# Design review: a helical minibinder for Mmc1_0726

The target is the UPF0301 protein Mmc1_0726 from Magnetococcus marinus. The binder is a 63-residue miniprotein with an N-terminal loop and two helices.

Target sequence: MKFATLAGKFLIAVPSLADPFFERTVLYLCAHNEDGALGLVINQPLDTTMSQMAGYLELDWQRPGVDRVYMGGPVSPEQGFVLFEQALDLPGIMMLPDDLYMGTNPDIIRLMGRAGAQERFLFALGYAGWEAGQLEHELQENSWLVCDAQRSILFDMGYAQRWEAAIRSMGIDPALLVDASHGFAN

Starting binder: MATHKFKSKEEFLRVMKFFFKLLNAAIEKLEEAEDDEEEIEEALEFFEEIMEWIEYYYERFKQ

Here is the predicted structure of the unmutated complex.
Amino acid sequence: MKFATLAGKFLIAVPSLADPFFERTVLYLCAHNEDGALGLVINQPLDTTMSQMAGYLELDWQRPGVDRVYMGGPVSPEQGFVLFEQALDLPGIMMLPDDLYMGTNPDIIRLMGRAGAQERFLFALGYAGWEAGQLEHELQENSWLVCDAQRSILFDMGYAQRWEAAIRSMGIDPALLVDASHGFAN
Amino acid sequence: MATHKFKSKEEFLRVMKFFFKLLNAAIEKLEEAEDDEEEIEEALEFFEEIMEWIEYYYERFKQ
Repeated sequence: MKFATLAGKFLIAVPSLADPFFERTVLYLCAHNEDGALGLVINQPLDTTMSQMAGYLELDWQRPGVDRVYMGGPVSPEQGFVLFEQALDLPGIMMLPDDLYMGTNPDIIRLMGRAGAQERFLFALGYAGWEAGQLEHELQENSWLVCDAQRSILFDMGYAQRWEAAIRSMGIDPALLVDASHGFAN
Repeated sequence: MATHKFKSKEEFLRVMKFFFKLLNAAIEKLEEAEDDEEEIEEALEFFEEIMEWIEYYYERFKQ
């Protein structure tokens, strides 16, 4: 029987999720197979920008503006990951569904950060990891909603709107989801 | 697993050294603010954010 991968989907934290790190989070699931899973939180920014952090992160960043640095998850927060749309011939790049890419090579950052650059990207520190079988167990316990990843949610929308937008993309009213969790607390 | 558990003391130390570097960045931001109340508040908010992450990782290592 073929493994039913969720790679390329969003995982949406349900309001009753116990771990406060993931409260109201959306993750892009980069990898999901029999050995486990890897995802990046896409709506948890640090209170700083790429320009402000470049020297401290040892990044070559010349693009002006307010591009944010995200906390992608609790594992290896010193490691940077870039989600981007260009097929680059560089080492350390993972091909994702629908012509999306994830990479760790510093030359990706240099390209995204050049003066006048307009490429869309998300830069994350750290990742969320699942051991073999763990994501499947958490799904059985209703810890996550799963939906198709929308490019507009990932790159165009402000981070604060992503959780509700992902829920709405499923045809679900976020207010009804929140009301149900509060209404049955007793 | 979505939650983090450290595999070694060396992993914990590497993570703490990274956040110490970020804490230094927040301190430098505060130094550069001089008497600008808005810049001071921004620097303190970043400082507090880094302290919350440090606490998160400390609690995970302690377990």

The site includes a helical stretch of the target carrying M53, Y56 and L57, the loops from Q44 to T48 and from M71 to E78, and a patch around F21. Its nonpolar surfaces are bordered by the acidic residues D19, D47 and E78.

All structures and binding effects described here are computed predictions, and none has been measured. Each design adds mutations to the working design, the best so far, and is compared with it. Mutations always refer to the binder.

## 1. F46V

Binder F46, in helix 2, rests against target T48 and M53. With valine there, the modelled interaction gets weaker. V46 only grazes target D47 and T48, and the salt bridge from binder R60 to target D19 also disappears. Valine is probably too short to reach M53. The starting binder remains the working design.

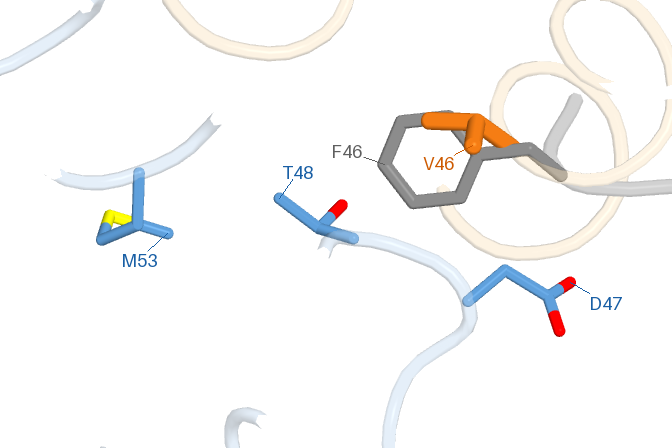
F46V beside target D47, T48 and M53, with the old side chain gray, the new one orange and target residues blue. Here and below, any dashes link polar atoms that lie close in one sampled model; some don't hold up in repeat predictions, and the text doesn't count them.

## 2. A25I+K29S

In helix 1, A25 lies against target Y56, while K29 brushes target Q52. The pair scores below the working design and is dropped. I25 still meets the tyrosine, but S29 has no lasting contact. Crowding at 25 or the loss of lysine's reach could be responsible.

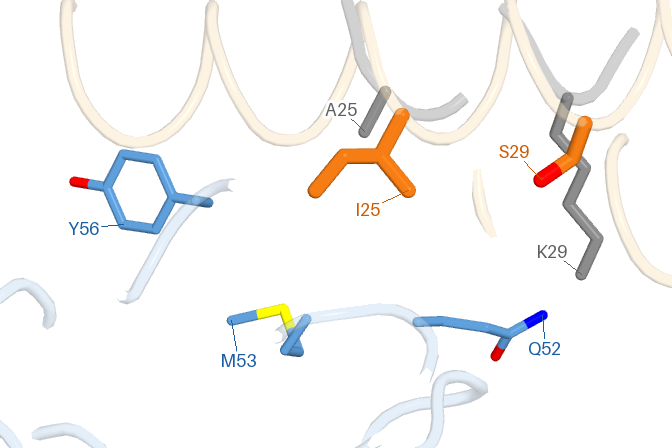
A25I+K29S with target Q52, M53 and Y56.

## 3. F18Q+E49K

Binder F18, in helix 1, nestles among target L57, P77, E78 and L125. E49, in helix 2, touches target L46 and hydrogen-bonds to the backbone of D47. The predicted effect is strongly negative, with no reliable binding pose. Glutamine brings a polar group to a largely nonpolar patch, and lysine cannot accept a hydrogen bond as glutamate does. Either could explain the loss.

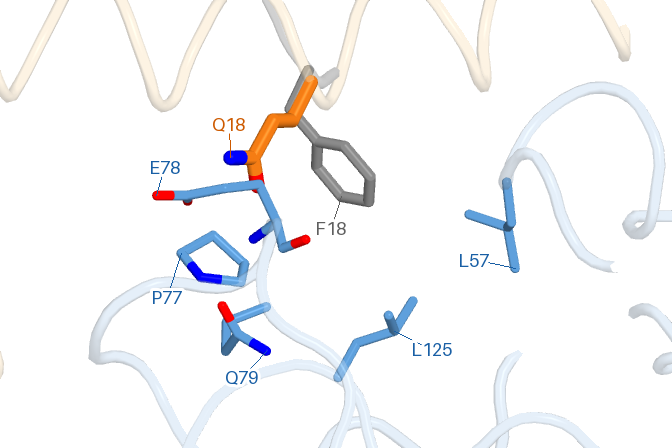
F18Q laid onto the earlier pose, with target L57, P77, E78, Q79 and L125.

## 4. V15A+F18L

V15 and F18, a turn apart in helix 1, both touch target P77, and F18 also reaches L57 and L125. This design scores far below the working design and cannot be placed with confidence. Both replacements are nonpolar but smaller, so the pair probably leaves too little surface against the proline.

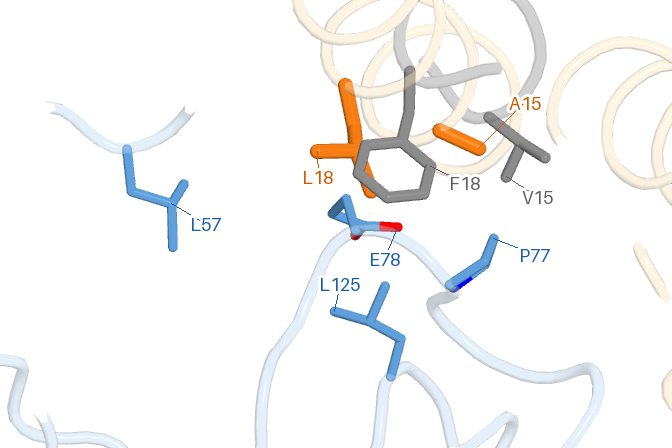
V15A+F18L with target L57, P77, E78 and L125.

## 5. H4Y+A25S

H4, in the binder's N-terminal loop, lies on target P74 and V75, and A25 touches target Y56. The modelled interaction is essentially unchanged, and neither mutation is kept. Y4 covers the same residues as histidine, while S25 adds a hydrogen bond to the backbone of target Y56. An extra bond need not help, since polar groups give up water to form it.

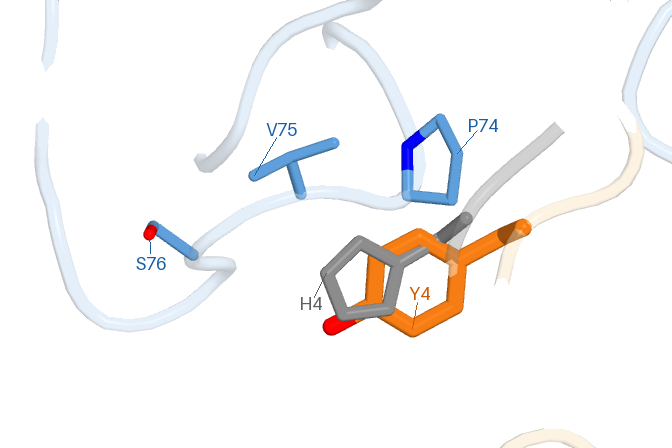
H4Y with target P74, V75 and S76.

## 6. F18Y+E49R

These mutations replace the ring beside target L57 and L125 and the glutamate that bonds to the target's D47 backbone. The modelled interaction gets much weaker, and the pose becomes uncertain. Tyrosine's hydroxyl may be hard to bury, or arginine may not fit against the loop. The pairing leaves this open.

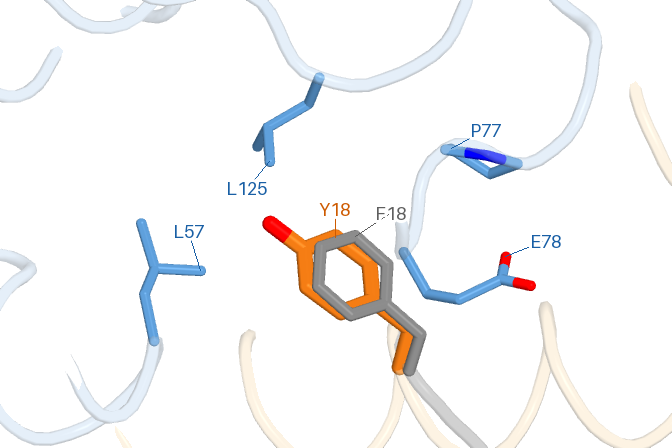
F18Y laid onto the earlier pose, with target L57, P77, E78 and L125.

## 7. V15T+F46L

Binder V15 contacts target P77, and F46 contacts target T48 and M53. Together the mutations have a large negative predicted effect, leaving no dependable pose. Threonine adds polarity to a nonpolar contact, and leucine lacks phenylalanine's broad face, so both helices may lose packing at once.

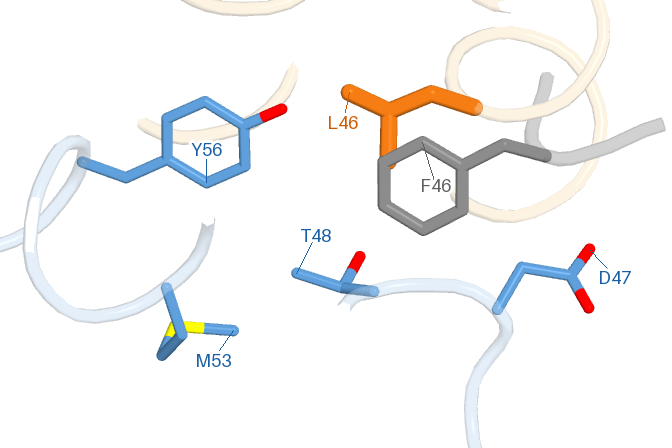
F46L with target D47, T48, M53 and Y56.

## 8. R14A

R14, in helix 1, lies along target E78 and forms a salt bridge with it. The alanine version scores below the working design. A14 hardly reaches E78, and because this mutation stands alone, it suggests that arginine's length and charge are useful here.

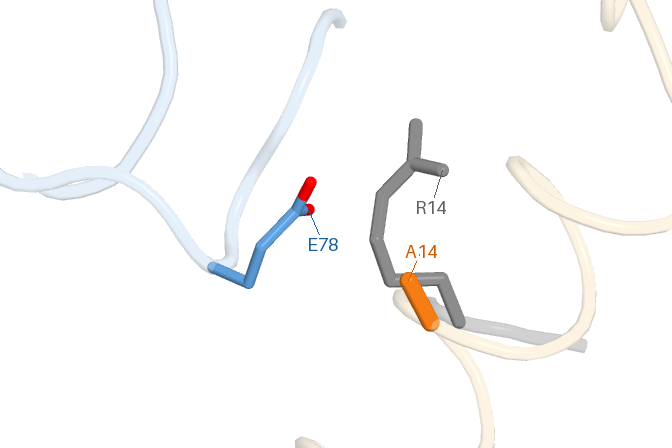
R14A with target E78.

## 9. E49V

Binder E49 sits against target L46 and bonds to the backbone of D47. Valine alone makes the modelled interaction much weaker, with no trustworthy pose. Its short, branched side chain cannot form that hydrogen bond and is also less suited to a helix. Position 49 appears to need more than nonpolar contact.

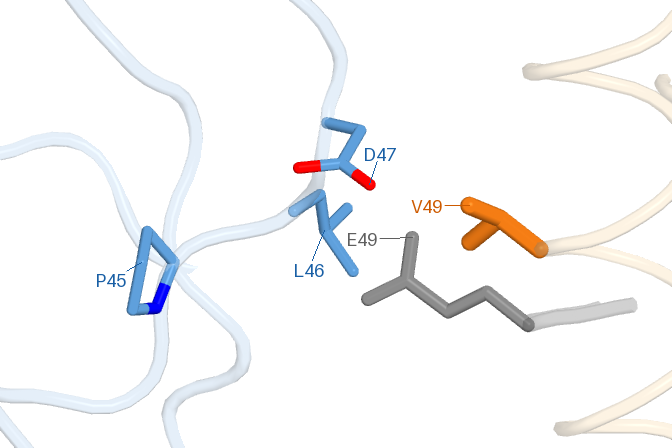
E49V with target P45, L46 and D47.

## 10. R14Q+F46L

R14 supplies the salt bridge to target E78, and F46 covers target T48 and M53. The predicted effect is sharply negative, and the binder's placement is unresolved. The loss agrees with designs 1 and 8, where each position suffers on its own, although their shares here are unknown.

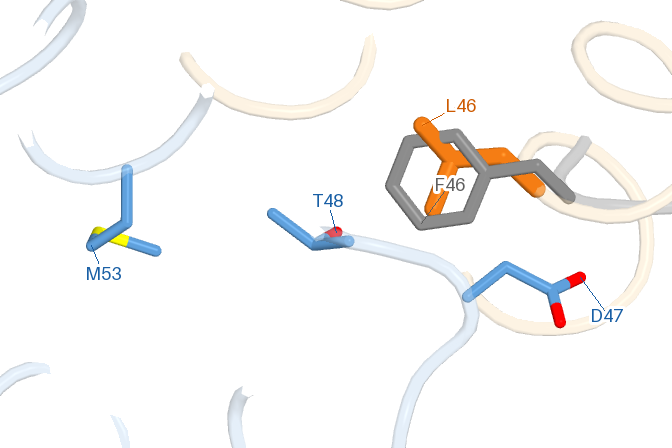
F46L with target D47, T48 and M53.

## 11. F18I+E28T

Both positions are in helix 1, where F18 meets the target's P77 and L125 patch and E28 skims target Y56. The design scores far below the working design and yields no convincing pose. Losing the ring seems the likelier cause, given how little E28 touches, but F18 is not changed alone.

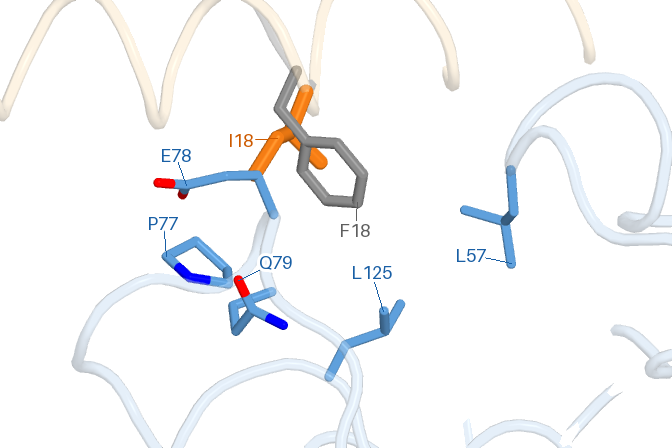
F18I laid onto the earlier pose, with target L57, P77, E78, Q79 and L125.

## 12. M1N+E49W

Binder M1 lies loosely near target G129, W130, Q134 and E138, while E49 bonds to the target's D47 backbone. The modelled interaction gets far weaker, and no pose is well supported. Tryptophan is bulky and lacks glutamate's hydrogen-bond acceptors, making it the more plausible cause, though M1N may contribute.

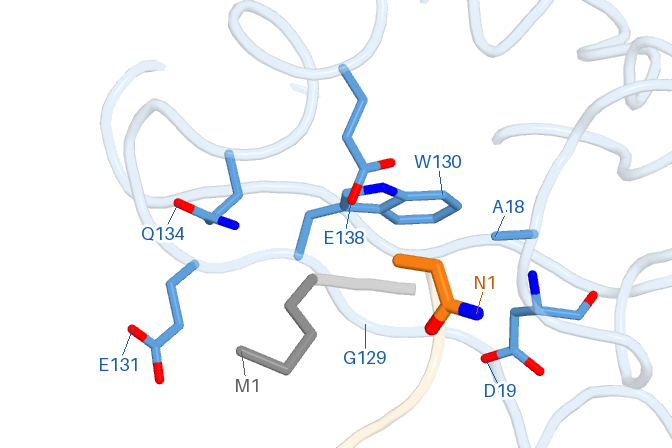
M1N laid onto the earlier pose, with target A18, D19, G129, W130, E131, Q134 and E138.

## 13. M1Q+R60K

M1 has only glancing contacts around target G129, and R60, in helix 2, pairs with target D19. The predicted effect is neutral, so the working design stays as it is. Q1 touches target F22 and G129 and makes a backbone hydrogen bond to E138. K60 preserves the salt bridge, suggesting that either positive side chain can serve.

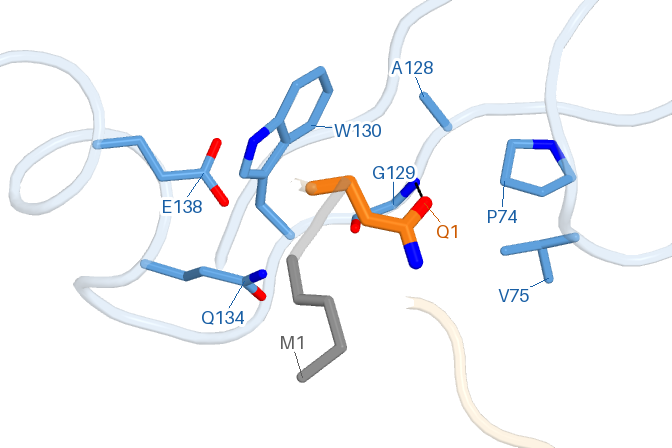
M1Q with target P74, V75, A128, G129, W130, Q134 and E138.

## 14. A2M

A2, in the binder's loop, makes faint contact with target F22 and E138. Methionine scores about level with the working design and is not retained. M2 reaches target L17 and E138, with a backbone hydrogen bond to the latter, while binder L22 loses contact with target M53. These changes may offset each other.

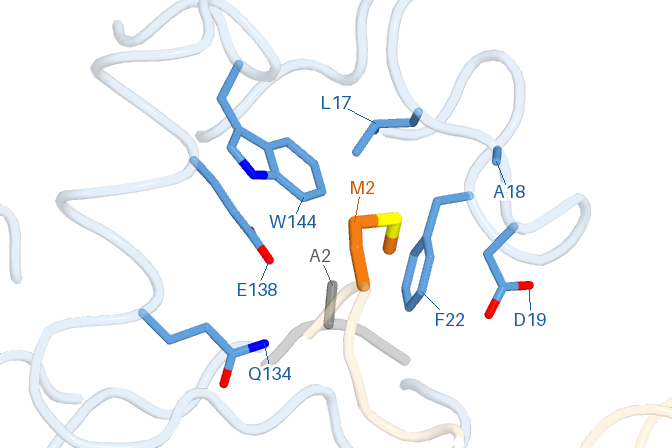
A2M with target L17, A18, D19, F22, Q134, E138 and W144.

## 15. K29R+E49R

Binder K29 just reaches target Q52, and E49 faces target L46 and D47. The predicted effect is strongly negative, again without a credible pose. K29R is a conservative change at a marginal contact, so E49R is the likelier cause. A positive charge near D47 seems not to replace the backbone interaction.

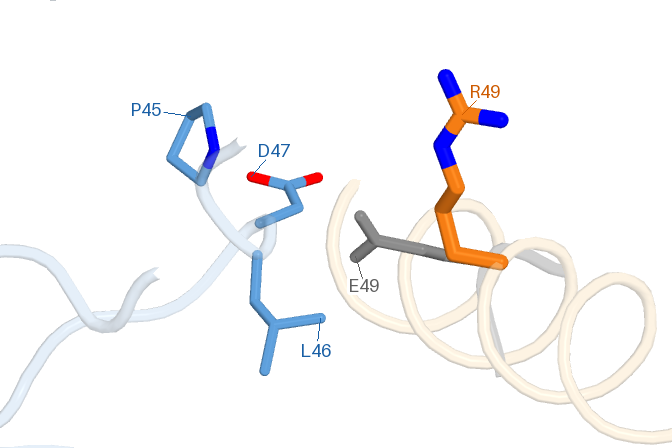
E49R laid onto the earlier pose, with target P45, L46 and D47.

## 16. E49Q

E49 bonds to the target's D47 backbone, placing its negative charge near an acidic residue. With glutamine, the modelled interaction gets stronger, and this becomes the working design. Q49 hydrogen-bonds to the backbones of both target P45 and D47 and lies against L46 and D47.

Glutamine keeps glutamate's shape, removes the charge, and can both donate and accept hydrogen bonds. That combination probably suits the loop, since valine also removes the charge yet fares poorly.

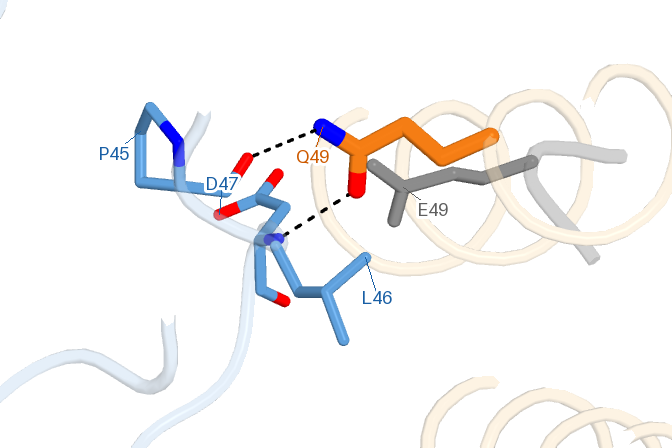
E49Q with target P45, L46 and D47.

## 17. H4F+A26I

In the E49Q background, H4 rests on target P74 and V75, while A26, in helix 1, has no persistent target contact. The pair scores above the working design and is kept. F4 retains the contacts with P74 and V75 and gains a backbone hydrogen bond to target D19. I26 reaches target Y56, and binder M1 and L22 gain contacts with target P74 and L57, respectively. Added nonpolar packing probably helps, but neither mutation can be credited alone.

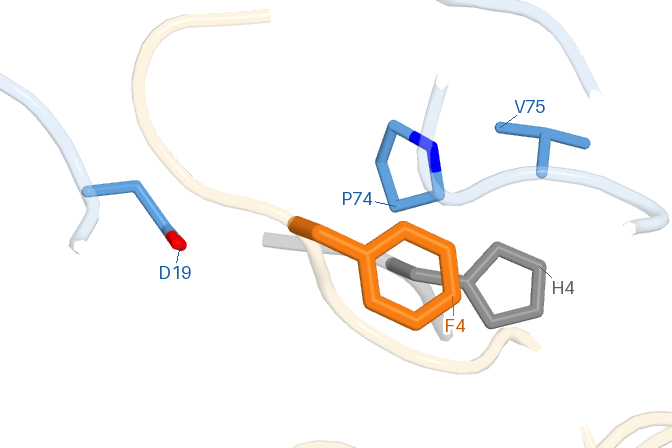
H4F with target D19, P74 and V75.

## The final design and what the target favors

Design 17, carrying H4F+A26I+E49Q, is the best overall. It scores far above the starting binder, and its predicted interface is confident.

Final binder: MATFKFKSKEEFLRVMKFFFKLLNAIIEKLEEAEDDEEEIEEALEFFEQIMEWIEYYYERFKQ

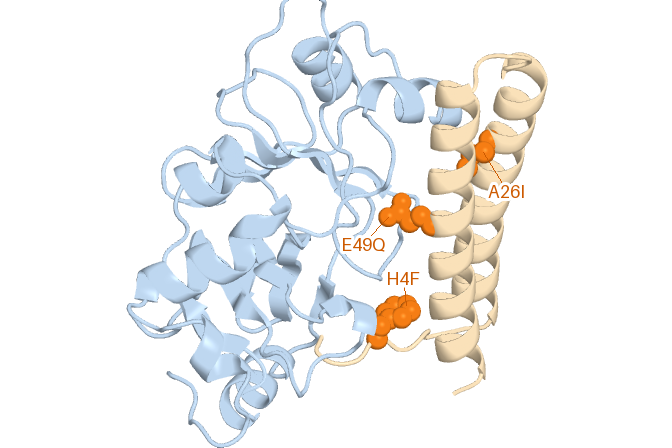
The final complex, with the target pale blue, the binder pale orange and side chains that differ from the start shown as orange spheres.

The predictions favor a broad nonpolar face with well-placed polar groups. Binder V15, F18 and F19 surround target P77, and F46 covers target T48 and M53. Phenylalanine is the preferred residue at 18 and 46, although every replacement of F18 comes with another mutation. Binder W53, Y56 and Y57 add aromatic contacts around target F21, M71 and P74, but are never varied. F4 on target P74 and V75 and I26 on target Y56 are favored as a pair.

Among polar contacts, the predictions favor glutamine at 49 against the target's P45 to D47 backbone and arginine at 14 opposite E78. Position 60 appears to accept arginine or lysine opposite target D19, while extra contacts from positions 1 and 2 bring no clear gain. They argue against shrinking F46, replacing F18, removing the charge at 14, or putting a nonpolar, bulky or positive side chain at 49.